User: The target is liver-type fatty acid-binding protein: MAFNGKYELQSQENLEAFMKAIGFPDDLIQKGKDVKSVTEFVQNGNHFVVTTTSGPRVQRNEFTVGEEAELETMTGEKIKTTVNLVDGKLVANLKGVTSVTEVSGDLLIDVLTLNDIVFKRTSKRI

The starting antibody Fv, with heavy (HC) and light (LC) chains each numbered sequentially, is: VH: EVQLVQSGAEVKKPGASVKVSCKASGYSYYMSLIHWVRQAPGQGLEWIGGIEPQYDFTIYRRKFQGRVTMTADTSTSTVYMELSSLRSEDTAVYYCARNFFGALEYWGQGTLVTVSS VL: DVQVTQSPSSLSASVGDRVTITCRSSQSYNKDDGYNFLSWYLHKPGKAPQLLIYEVSKRASGVPDRFSGSGSGTDFTLTISSLQPEDFATYYCMQNYNGPLTFGQGTKVEIK

Folding the sequences together gives this model.
């Protein structure tokens, strides 16, 4: 219930460093900076449906906390992983990237960690 | 397990076009950066270009600029490479491969394109 | 485009030999942006290339310990510590500086 709502992306910290680390060329990184997205959480107990709309693309992830699910990564790869709830935060490992997602007031904060790069996305409830 | 499955071999005449498909299967639907690489008989590996399928963002090797077009169909997890104005030196095995930290980890099985008159 | 040149073009070796292949890039990777995407591949006729080493020295999943990569600046090395029967193949380095990917010309490792 704490995650329920729609969130519009407001900022992305360290996007360039993160995209460079996964091997994207600068031309594609620059195009990625202008992407707009809205993420919707539908939470029912420990069950989540998370839908992100970015331009023409709609990405939908469905999981139950503690149970293995097939999730789509930031790079678009589908993997089987388990999302855990730790101190009110959703935590998942996505093929070498650790994702931590939380709600703080009207903000959805998603932190992706790859080695020493911390990529932070902040979205605001709308 | 990620697999990239390419379309079958093609025989073309000079001046024609060829469109090769690359479909992701297994646990992955692709949306990641996909590269195309070819190998002509008796030659080494040659990069053609790459596509980020989520937005159809592309980068092409200068040599192929104007003759190559890469597109994606995210609903079928498939990317395409079309090469036009074919010449005999375009005879090669064409591979798709996925970006993995700046390298190419998963490769399609290859598609032989033969250009002959 | 950044060019890479492999040495030697071919070599003959026996099972158990230590094999060293070098790759020289026309542009240095020692920049403050922090990433060097030099990689190594094994390629056998009729098969797709196989990733061995990425980011200069990291072994890809399932690649045996006998394969190692090293180097910096413009000079990079693939080493096979003890050649096995399945290692007779053509080896390629590939550089990826900011998108354009370029391969070395290949090094054919043949049985002596």
């Amino acid at each position: 219930m704490a995650f329920n709502g729609k969130y519009e992306l407001q900022s992305q910290e360290n996007l360039e460093a993160f995209m460079k680390a996964i091997g994207f060329p600068d031309d594609l990184i620059q195009k990625g900076k202008d992407v707009k997205s809205v993420t919707e959480f539908v939470q029912n107990g420990n069950h989540f449906v998370v839908t992100t709309t970015s331009g023409p693309r709609v990405q939908r992830n469905e999981f139950t906390v503690g149970e293995e699910a097939e999730l789509e990564t930031m790079t678009g790869e589908k993997i089987k992983t388990t999302v855990n709830l730790v101190d009110g935060k959703l935590v998942a490992n996505l093929k070498g990237v650790t994702s931590v997602t939380e709600v703080s007031g009207d903000l959805l904060i998603d932190v992706l960690t790859l080695n020493d790069i911390v990529f932070k996305r902040t979205s605001k409830r709308i | 397990e990620v697999q990239l499955v390419q379309s079958g071999a093609e025989v073309k005449k000079p001046g024609a076009s060829v469109k090769v498909s690359c479909k992701a299967s297994g646990y992955s639907y692709y949306m990641s950066l996909i590269h195309w690489v070819r190998q002509a008989p008796g030659q080494g590996l040659e990069w053609i270009g790459g596509i980020e399928p989520q937005y159809d963002f592309t980068i092409y090797r200068r040599k192929f600029q104007g003759r190559v077009t890469m597109t994606a169909d995210t609903s079928t997890s498939t990317v395409y490479m079309e090469l036009s104005s074919l010449r005999s030196e375009d005879t090669a095995v064409y591979y798709c491969a996925r970006n993995f930290f700046g390298a190419l980890e998963y490769w399609g099985q290859g598609t032989l394109v033969t250009v002959s008159s | 485009d950044v060019q890479v040149t492999q040495s030697p073009s071919s070599l003959s070796a026996s099972v158990g030999d230590r094999v060293t292949i070098t790759c020289r890039s026309s542009q240095s990777y020692n920049k403050d942006d922090g990433y060097n995407f030099l990689s190594w591949y094994l390629h056998k006729p009729g098969k797709a290339p196989q990733l061995l080493i990425y980011e200069v020295s990291k072994r890809a999943s399932g690649v045996p310990d006998r394969f190692s990569g090293s180097g910096s600046g413009t000079d990079f090395t693939l080493t096979i510590s003890s050649l096995q029967p399945e290692d007779f193949a053509t080896y390629y380095c590939m550089q990826n500086y900011n998108g354009p990917l370029t391969f070395g010309q290949g090094t054919k490792v043949e049985i002596k």

Model: All structures and binding outcomes here are computed predictions, not measurements.

User: Would you expect HC Tyr30 to Thr with LC Asn98 to Asp to loosen the binder's hold?

Model: No, the predicted hold is about the same. HC Tyr30 only grazes target Gly76, whereas Thr hydrogen-bonds to target Glu72. LC Asp98 loses the hydrogen bonds Asn makes with target Asp26, so the effects may cancel. The start remains the parent, the best design so far.

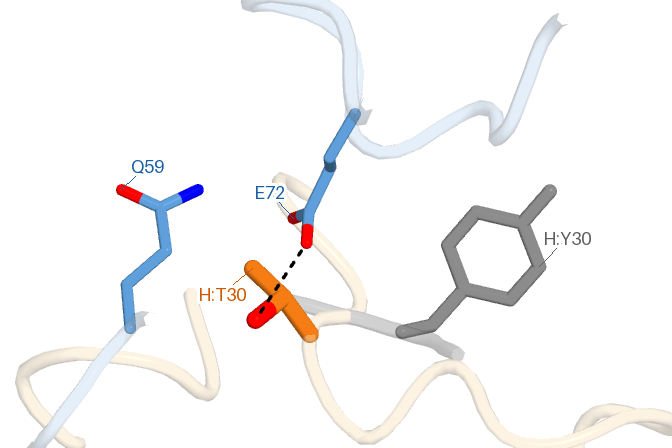
HC Tyr30 to Thr near target Gln59 and Glu72, with the old side chain gray, the new orange and target residues blue. Each close-up shows one of several predicted models, with close polar atoms joined by dashes; the text counts only contacts that most of the models share.

User: Say whether LC Tyr35 to Phe raises binding.

Model: It doesn't; predicted binding is flat, and the parent stays. Without its hydroxyl, the ring no longer rests on target Ala21 and Ile117, while HC Tyr55 picks up target Pro56.

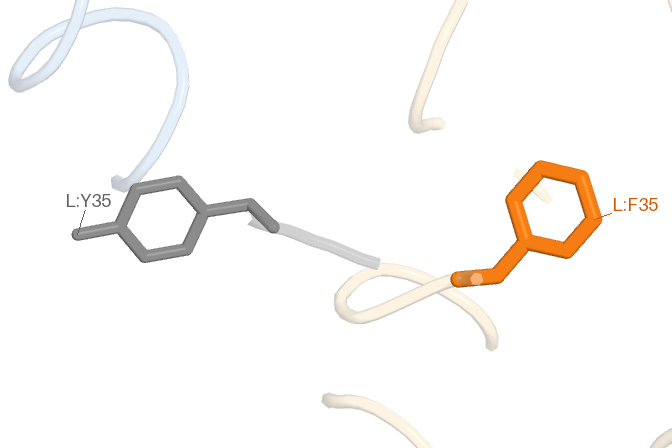
LC Tyr35 to Phe, with no target residue close enough to show.

User: Is HC Phe57 to Tyr with HC Glu105 to Asp likely to gain or lose affinity?

Model: Likely neither; modelled affinity holds, and neither mutation is kept. HC Tyr57 still lies against target Lys31, adding a hydrogen bond to its backbone and contact with Gly32. The shorter HC Asp105 loses the salt bridge to target Lys95, perhaps offsetting that.

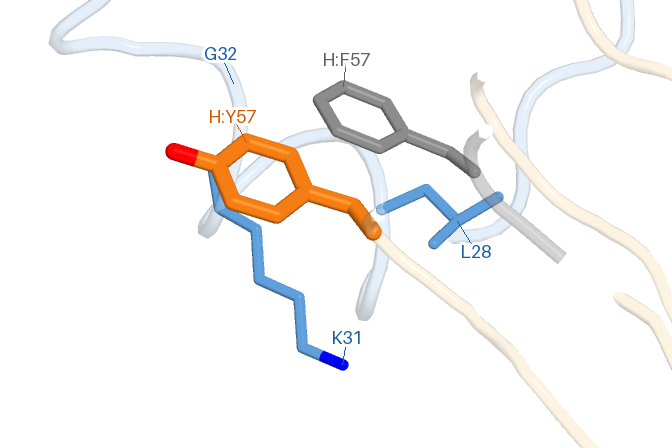
HC Phe57 to Tyr beside target Leu28, Lys31 and Gly32.

User: Is binding lower or higher after HC Tyr55 to Leu with LC Tyr35 to Trp?

Model: Higher in the prediction, making this the parent. HC position 55 trades target Val35 for Leu28, Lys31 and Gly32, a helical surface that may suit compact, nonpolar Leu. The broader ring of LC Trp35 covers target Lys20, Pro25, Asp26 and Ile29 instead of Ala21 and Ile117. Either mutation, or both, could be responsible.

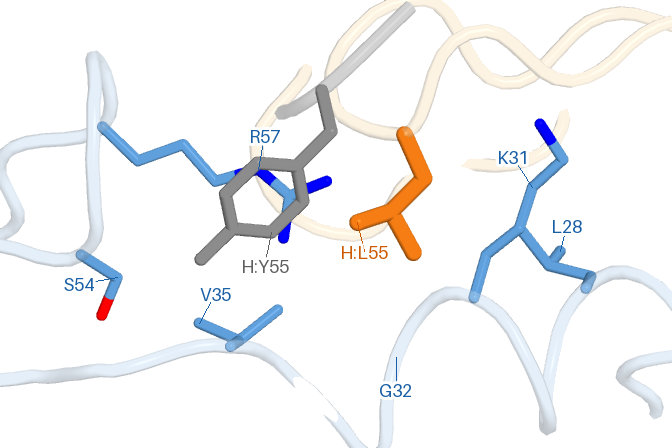
HC Tyr55 to Leu among target Leu28, Lys31, Gly32 and Val35.

User: Is HC Tyr27 to Glu with LC Trp35 to Tyr worse at binding than the parent?

Model: Yes, it is predicted to be far worse. HC Tyr27 rests against target Gly76 and Glu77, whereas Glu only brushes target Glu70. LC Tyr35 gives up the tryptophan's patch for target Ala21 and Ile117, and the binder shifts position. Lost aromatic packing at either site may contribute.

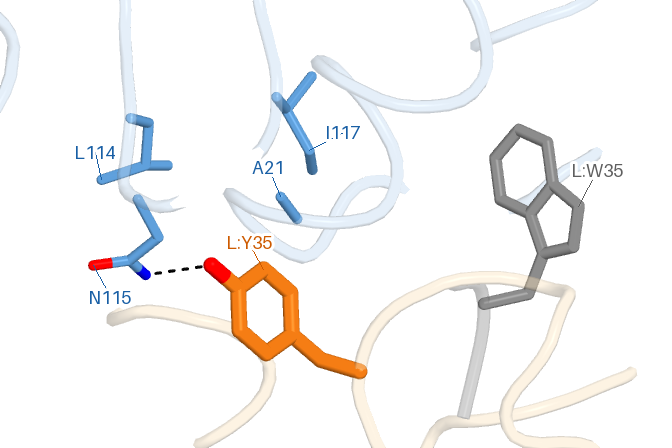
LC Trp35 to Tyr near target Ala21, Leu114, Asn115 and Ile117.

User: Can HC Tyr27 to Glu with LC Asn98 to Asp be regarded as beneficial?

Model: No, it is computed to be strongly detrimental. HC position 27 again leaves target Gly76 and Glu77, and the binder moves. LC Asn98 touches target Pro25 and bonds to the backbone of Asp26; its replacement just puts a negative charge near that acid. Repulsion is possible, but this round cannot separate the mutations.

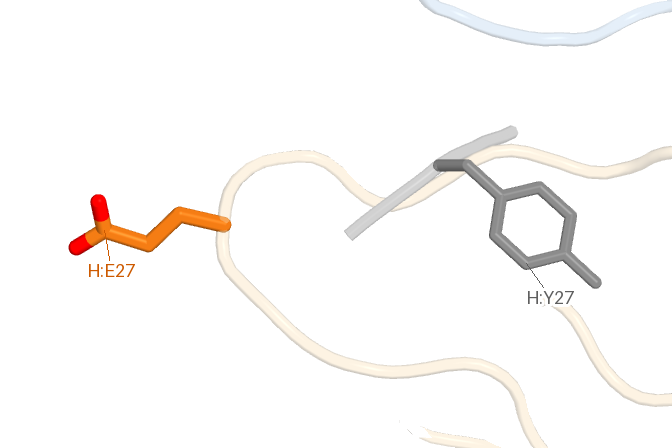
HC Tyr27 to Glu, with no target residue near enough to draw.

User: Would you expect LC Trp35 to Tyr with LC Asn98 to Asp to loosen the hold?

Model: Yes, the modelled hold loosens. LC Tyr35 reaches target Lys20 and Ala21, a smaller patch than Trp covers. LC Asp98 keeps the backbone bond to target Asp26 but brings like charges together. The two steeper losses share HC Glu27, suggesting it is costly in this parent.

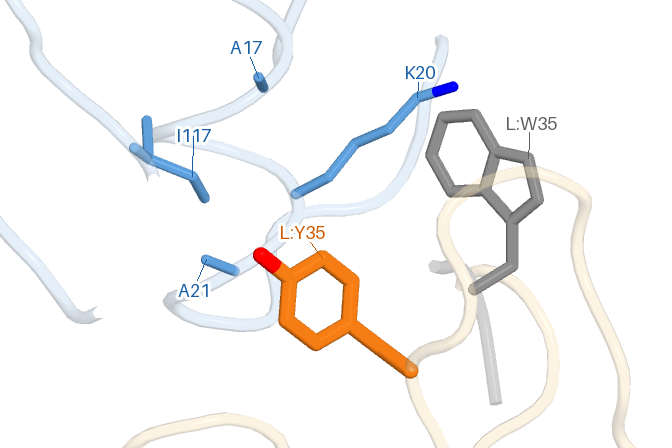
LC Trp35 to Tyr beside target Ala17, Lys20, Ala21 and Ile117.

User: Say whether HC Phe57 to Tyr with HC Asn99 to Gln raises binding.

Model: It doesn't; it lowers predicted binding. HC Tyr57 keeps the ring's contacts and adds a hydrogen bond to target Asp27. The longer HC Gln99 bonds to the target backbone at Gly23 instead of Ile22. These contacts don't readily explain the loss, though the earlier neutral round with HC Tyr57 casts some suspicion on Gln.

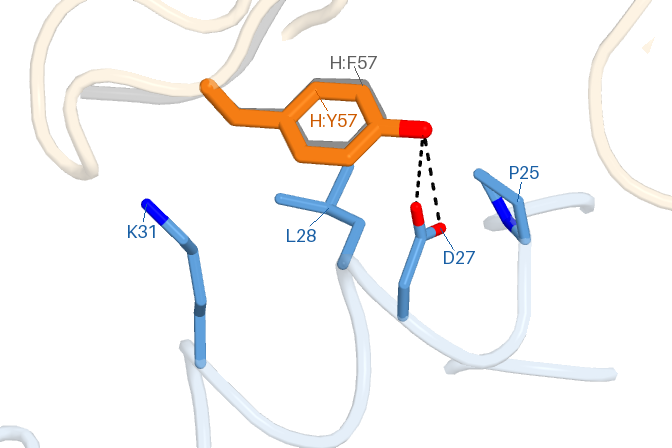
HC Phe57 to Tyr with target Pro25, Asp27, Leu28 and Lys31.

User: Assess whether HC Tyr29 to Phe with LC Asn98 to Asp is likely to gain or lose affinity.

Model: It is predicted to gain, and becomes the parent. HC position 29 has no stable target contact with either ring. LC Asp98 moves its packing from target Pro25 to Asp26, keeping the backbone bond despite the like charge. Elsewhere, HC Met31 gains target Arg57 and HC Leu55 gains target Pro56. Phe may help indirectly by settling its loop, but its effect is not isolated.

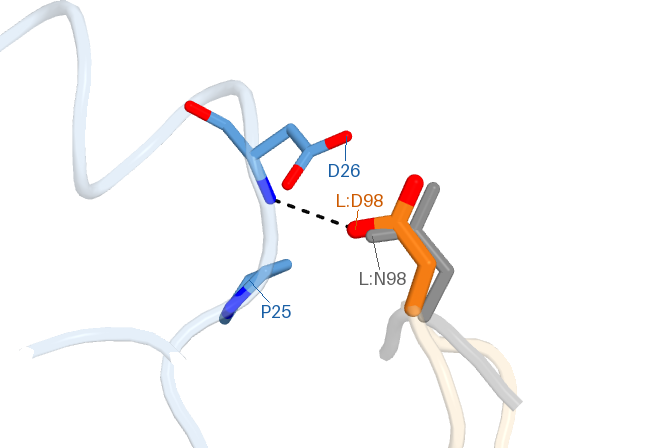
LC Asn98 to Asp beside target Pro25 and Asp26.

User: Is binding lower or higher after HC Tyr30 to Gly?

Model: Far lower, as modelled. In this parent, HC Tyr30 lies across target Arg57, Val58, Gln59 and Met74, with a backbone bond to Gly76. Gly merely skims target Arg57 and Thr75. Removing the ring probably empties a well-packed site and may also loosen the loop.

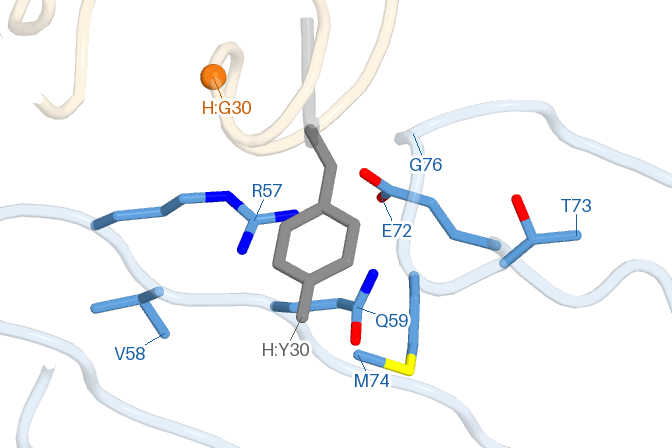
HC Tyr30 to Gly among target Arg57, Val58, Gln59, Met74 and Gly76.

User: Is HC Tyr30 to His with HC Met31 to Phe worse than the parent?

Model: Yes, computed binding is far worse. HC His30 makes only glancing contact with target Ser54, Met74 and Thr75. HC Phe31 keeps target Met19 and Phe24 but exchanges Arg57 for Met74. The smaller, more polar His seems a poor substitute for Tyr, although Phe may share the blame.

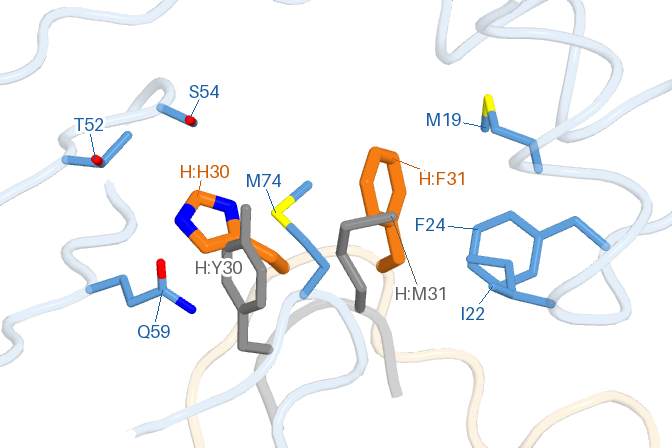
HC Tyr30 to His and HC Met31 to Phe near target Met19, Phe24, Ser54 and Met74.

User: Can HC Tyr27 to Glu alone be regarded as beneficial?

Model: Yes, it is predicted to be beneficial, and this becomes the parent. Tyr sits against target Gly76 and Glu77, while Glu only lightly touches those and Lys78, so the contacts don't explain the gain. Unlike the earlier rounds with this mutation, the binder stays in place, suggesting its effect depends on the surrounding sequence.

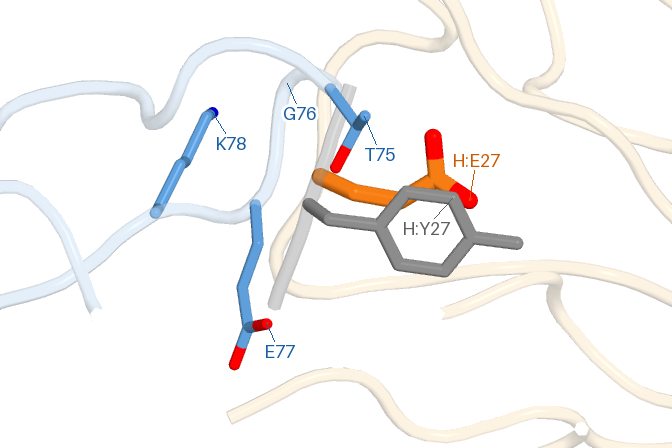
HC Tyr27 to Glu alongside target Thr75, Gly76, Glu77 and Lys78.

User: Would you expect HC Ser28 to His with HC Tyr106 to His to loosen the hold?

Model: Yes, the predicted hold loosens greatly. HC Ser28 hydrogen-bonds to target Glu72 and the Gly76 backbone, whereas the bulkier His hardly reaches target Lys78. HC Tyr106 bonds to target Glu77 and Lys95, and His there finds no lasting partner. The binder shifts, plausibly because both polar anchors go together.

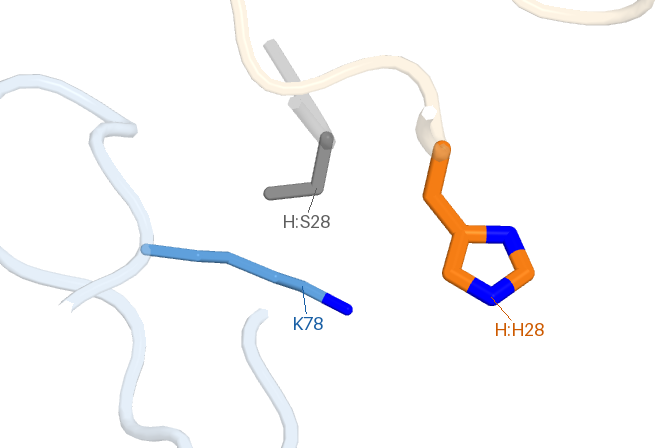
HC Ser28 to His near target Lys78.

User: Say whether HC Tyr106 to Thr with LC Trp35 to Val raises binding.

Model: It doesn't; modelled binding drops sharply. HC Thr106 loses the bonds to target Glu77 and Lys95. LC Trp35, which in this parent spans target Lys20, Ala21, Asn115 and Ile117, gives way to a Val touching only Ala21. Both replacements look too short, though their separate costs are unknown.

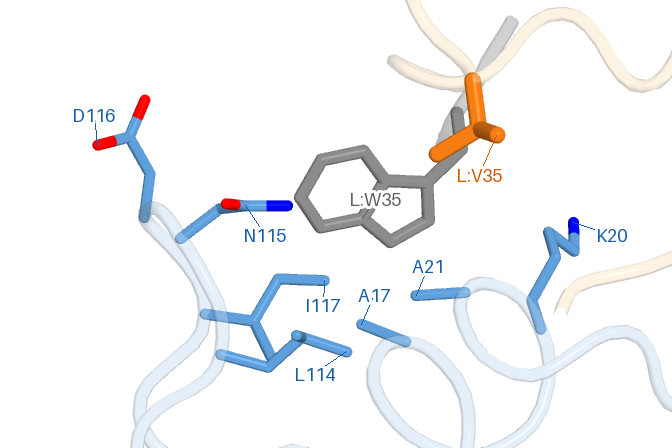
LC Trp35 to Val among target Lys20, Ala21, Asn115 and Ile117.

User: Assess whether HC Phe57 to Leu is likely to gain or lose affinity.

Model: It is expected to lose affinity. Phe covers target Pro25, Asp27, Leu28 and Lys31, while Leu retains only Lys31. Being hydrophobic is apparently not enough; the start of this helix seems to suit a broad, flat ring.

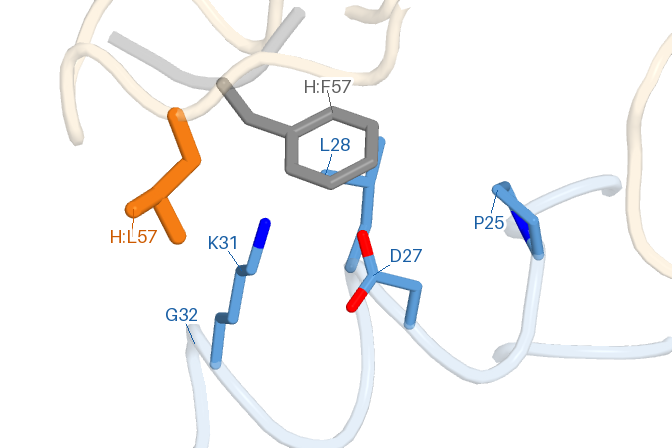
HC Phe57 to Leu beside target Pro25, Asp27, Leu28 and Lys31.

User: Is binding lower or higher after HC Tyr30 to Val?

Model: Much lower in the prediction. Val meets target Glu72 and Lys78 instead of Arg57, Val58, Gln59 and Met74. The binder moves, and HC Ser28 loses its bond to target Glu72. A short, branched side chain probably cannot fill the ring's place in this parent.

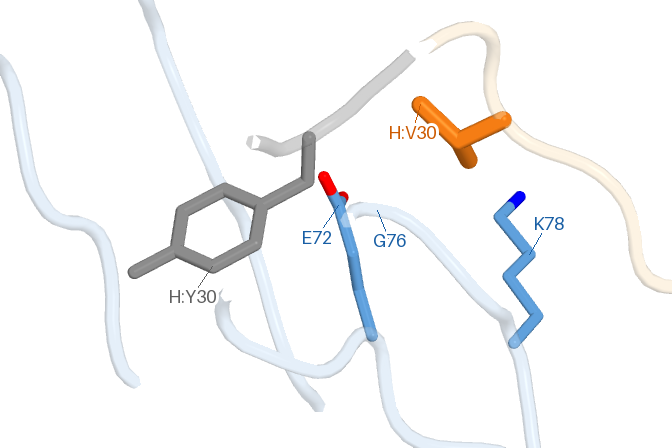
HC Tyr30 to Val near target Glu72, Gly76 and Lys78.

User: Which design is best overall?

Model: The one carrying HC Tyr27 to Glu, HC Tyr29 to Phe, HC Tyr55 to Leu, LC Tyr35 to Trp and LC Asn98 to Asp. It is predicted to bind far better than the start, with a confidently modelled interface.

Its sequence is: VH: EVQLVQSGAEVKKPGASVKVSCKASGESFYMSLIHWVRQAPGQGLEWIGGIEPQLDFTIYRRKFQGRVTMTADTSTSTVYMELSSLRSEDTAVYYCARNFFGALEYWGQGTLVTVSS VL: DVQVTQSPSSLSASVGDRVTITCRSSQSYNKDDGWNFLSWYLHKPGKAPQLLIYEVSKRASGVPDRFSGSGSGTDFTLTISSLQPEDFATYYCMQNYDGPLTFGQGTKVEIK

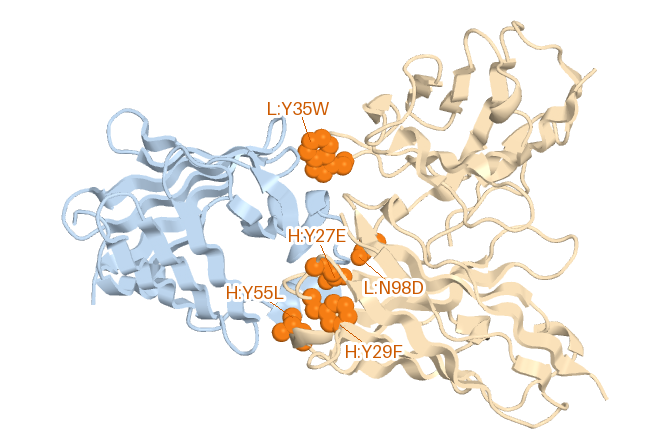
The final complex, with the target pale blue, the binder pale orange and side chains differing from the start as orange spheres.

User: What does this target want from a binder?

Model: The predictions favor broad aromatic side chains. Single mutations support HC Tyr30 against target Arg57 to Gln59 and Met74, and HC Phe57 against target Pro25, Asp27, Leu28 and Lys31. Paired mutations suggest LC Trp35 over target Lys20 and Ala21, compact HC Leu55 by target Lys31, and hydrogen bonds from small HC Ser28 to target Glu72, HC Asn99 to target Ile22, and HC Tyr106 to target Glu77 and Lys95.

They disfavor shrinking those rings once they are well seated; HC Tyr30 appears replaceable only at the start, where it scarcely meets the target. Acids at HC 27 and LC 98 call for caution, since both sit near target acids and feature in predicted gains only when HC Phe29 is present.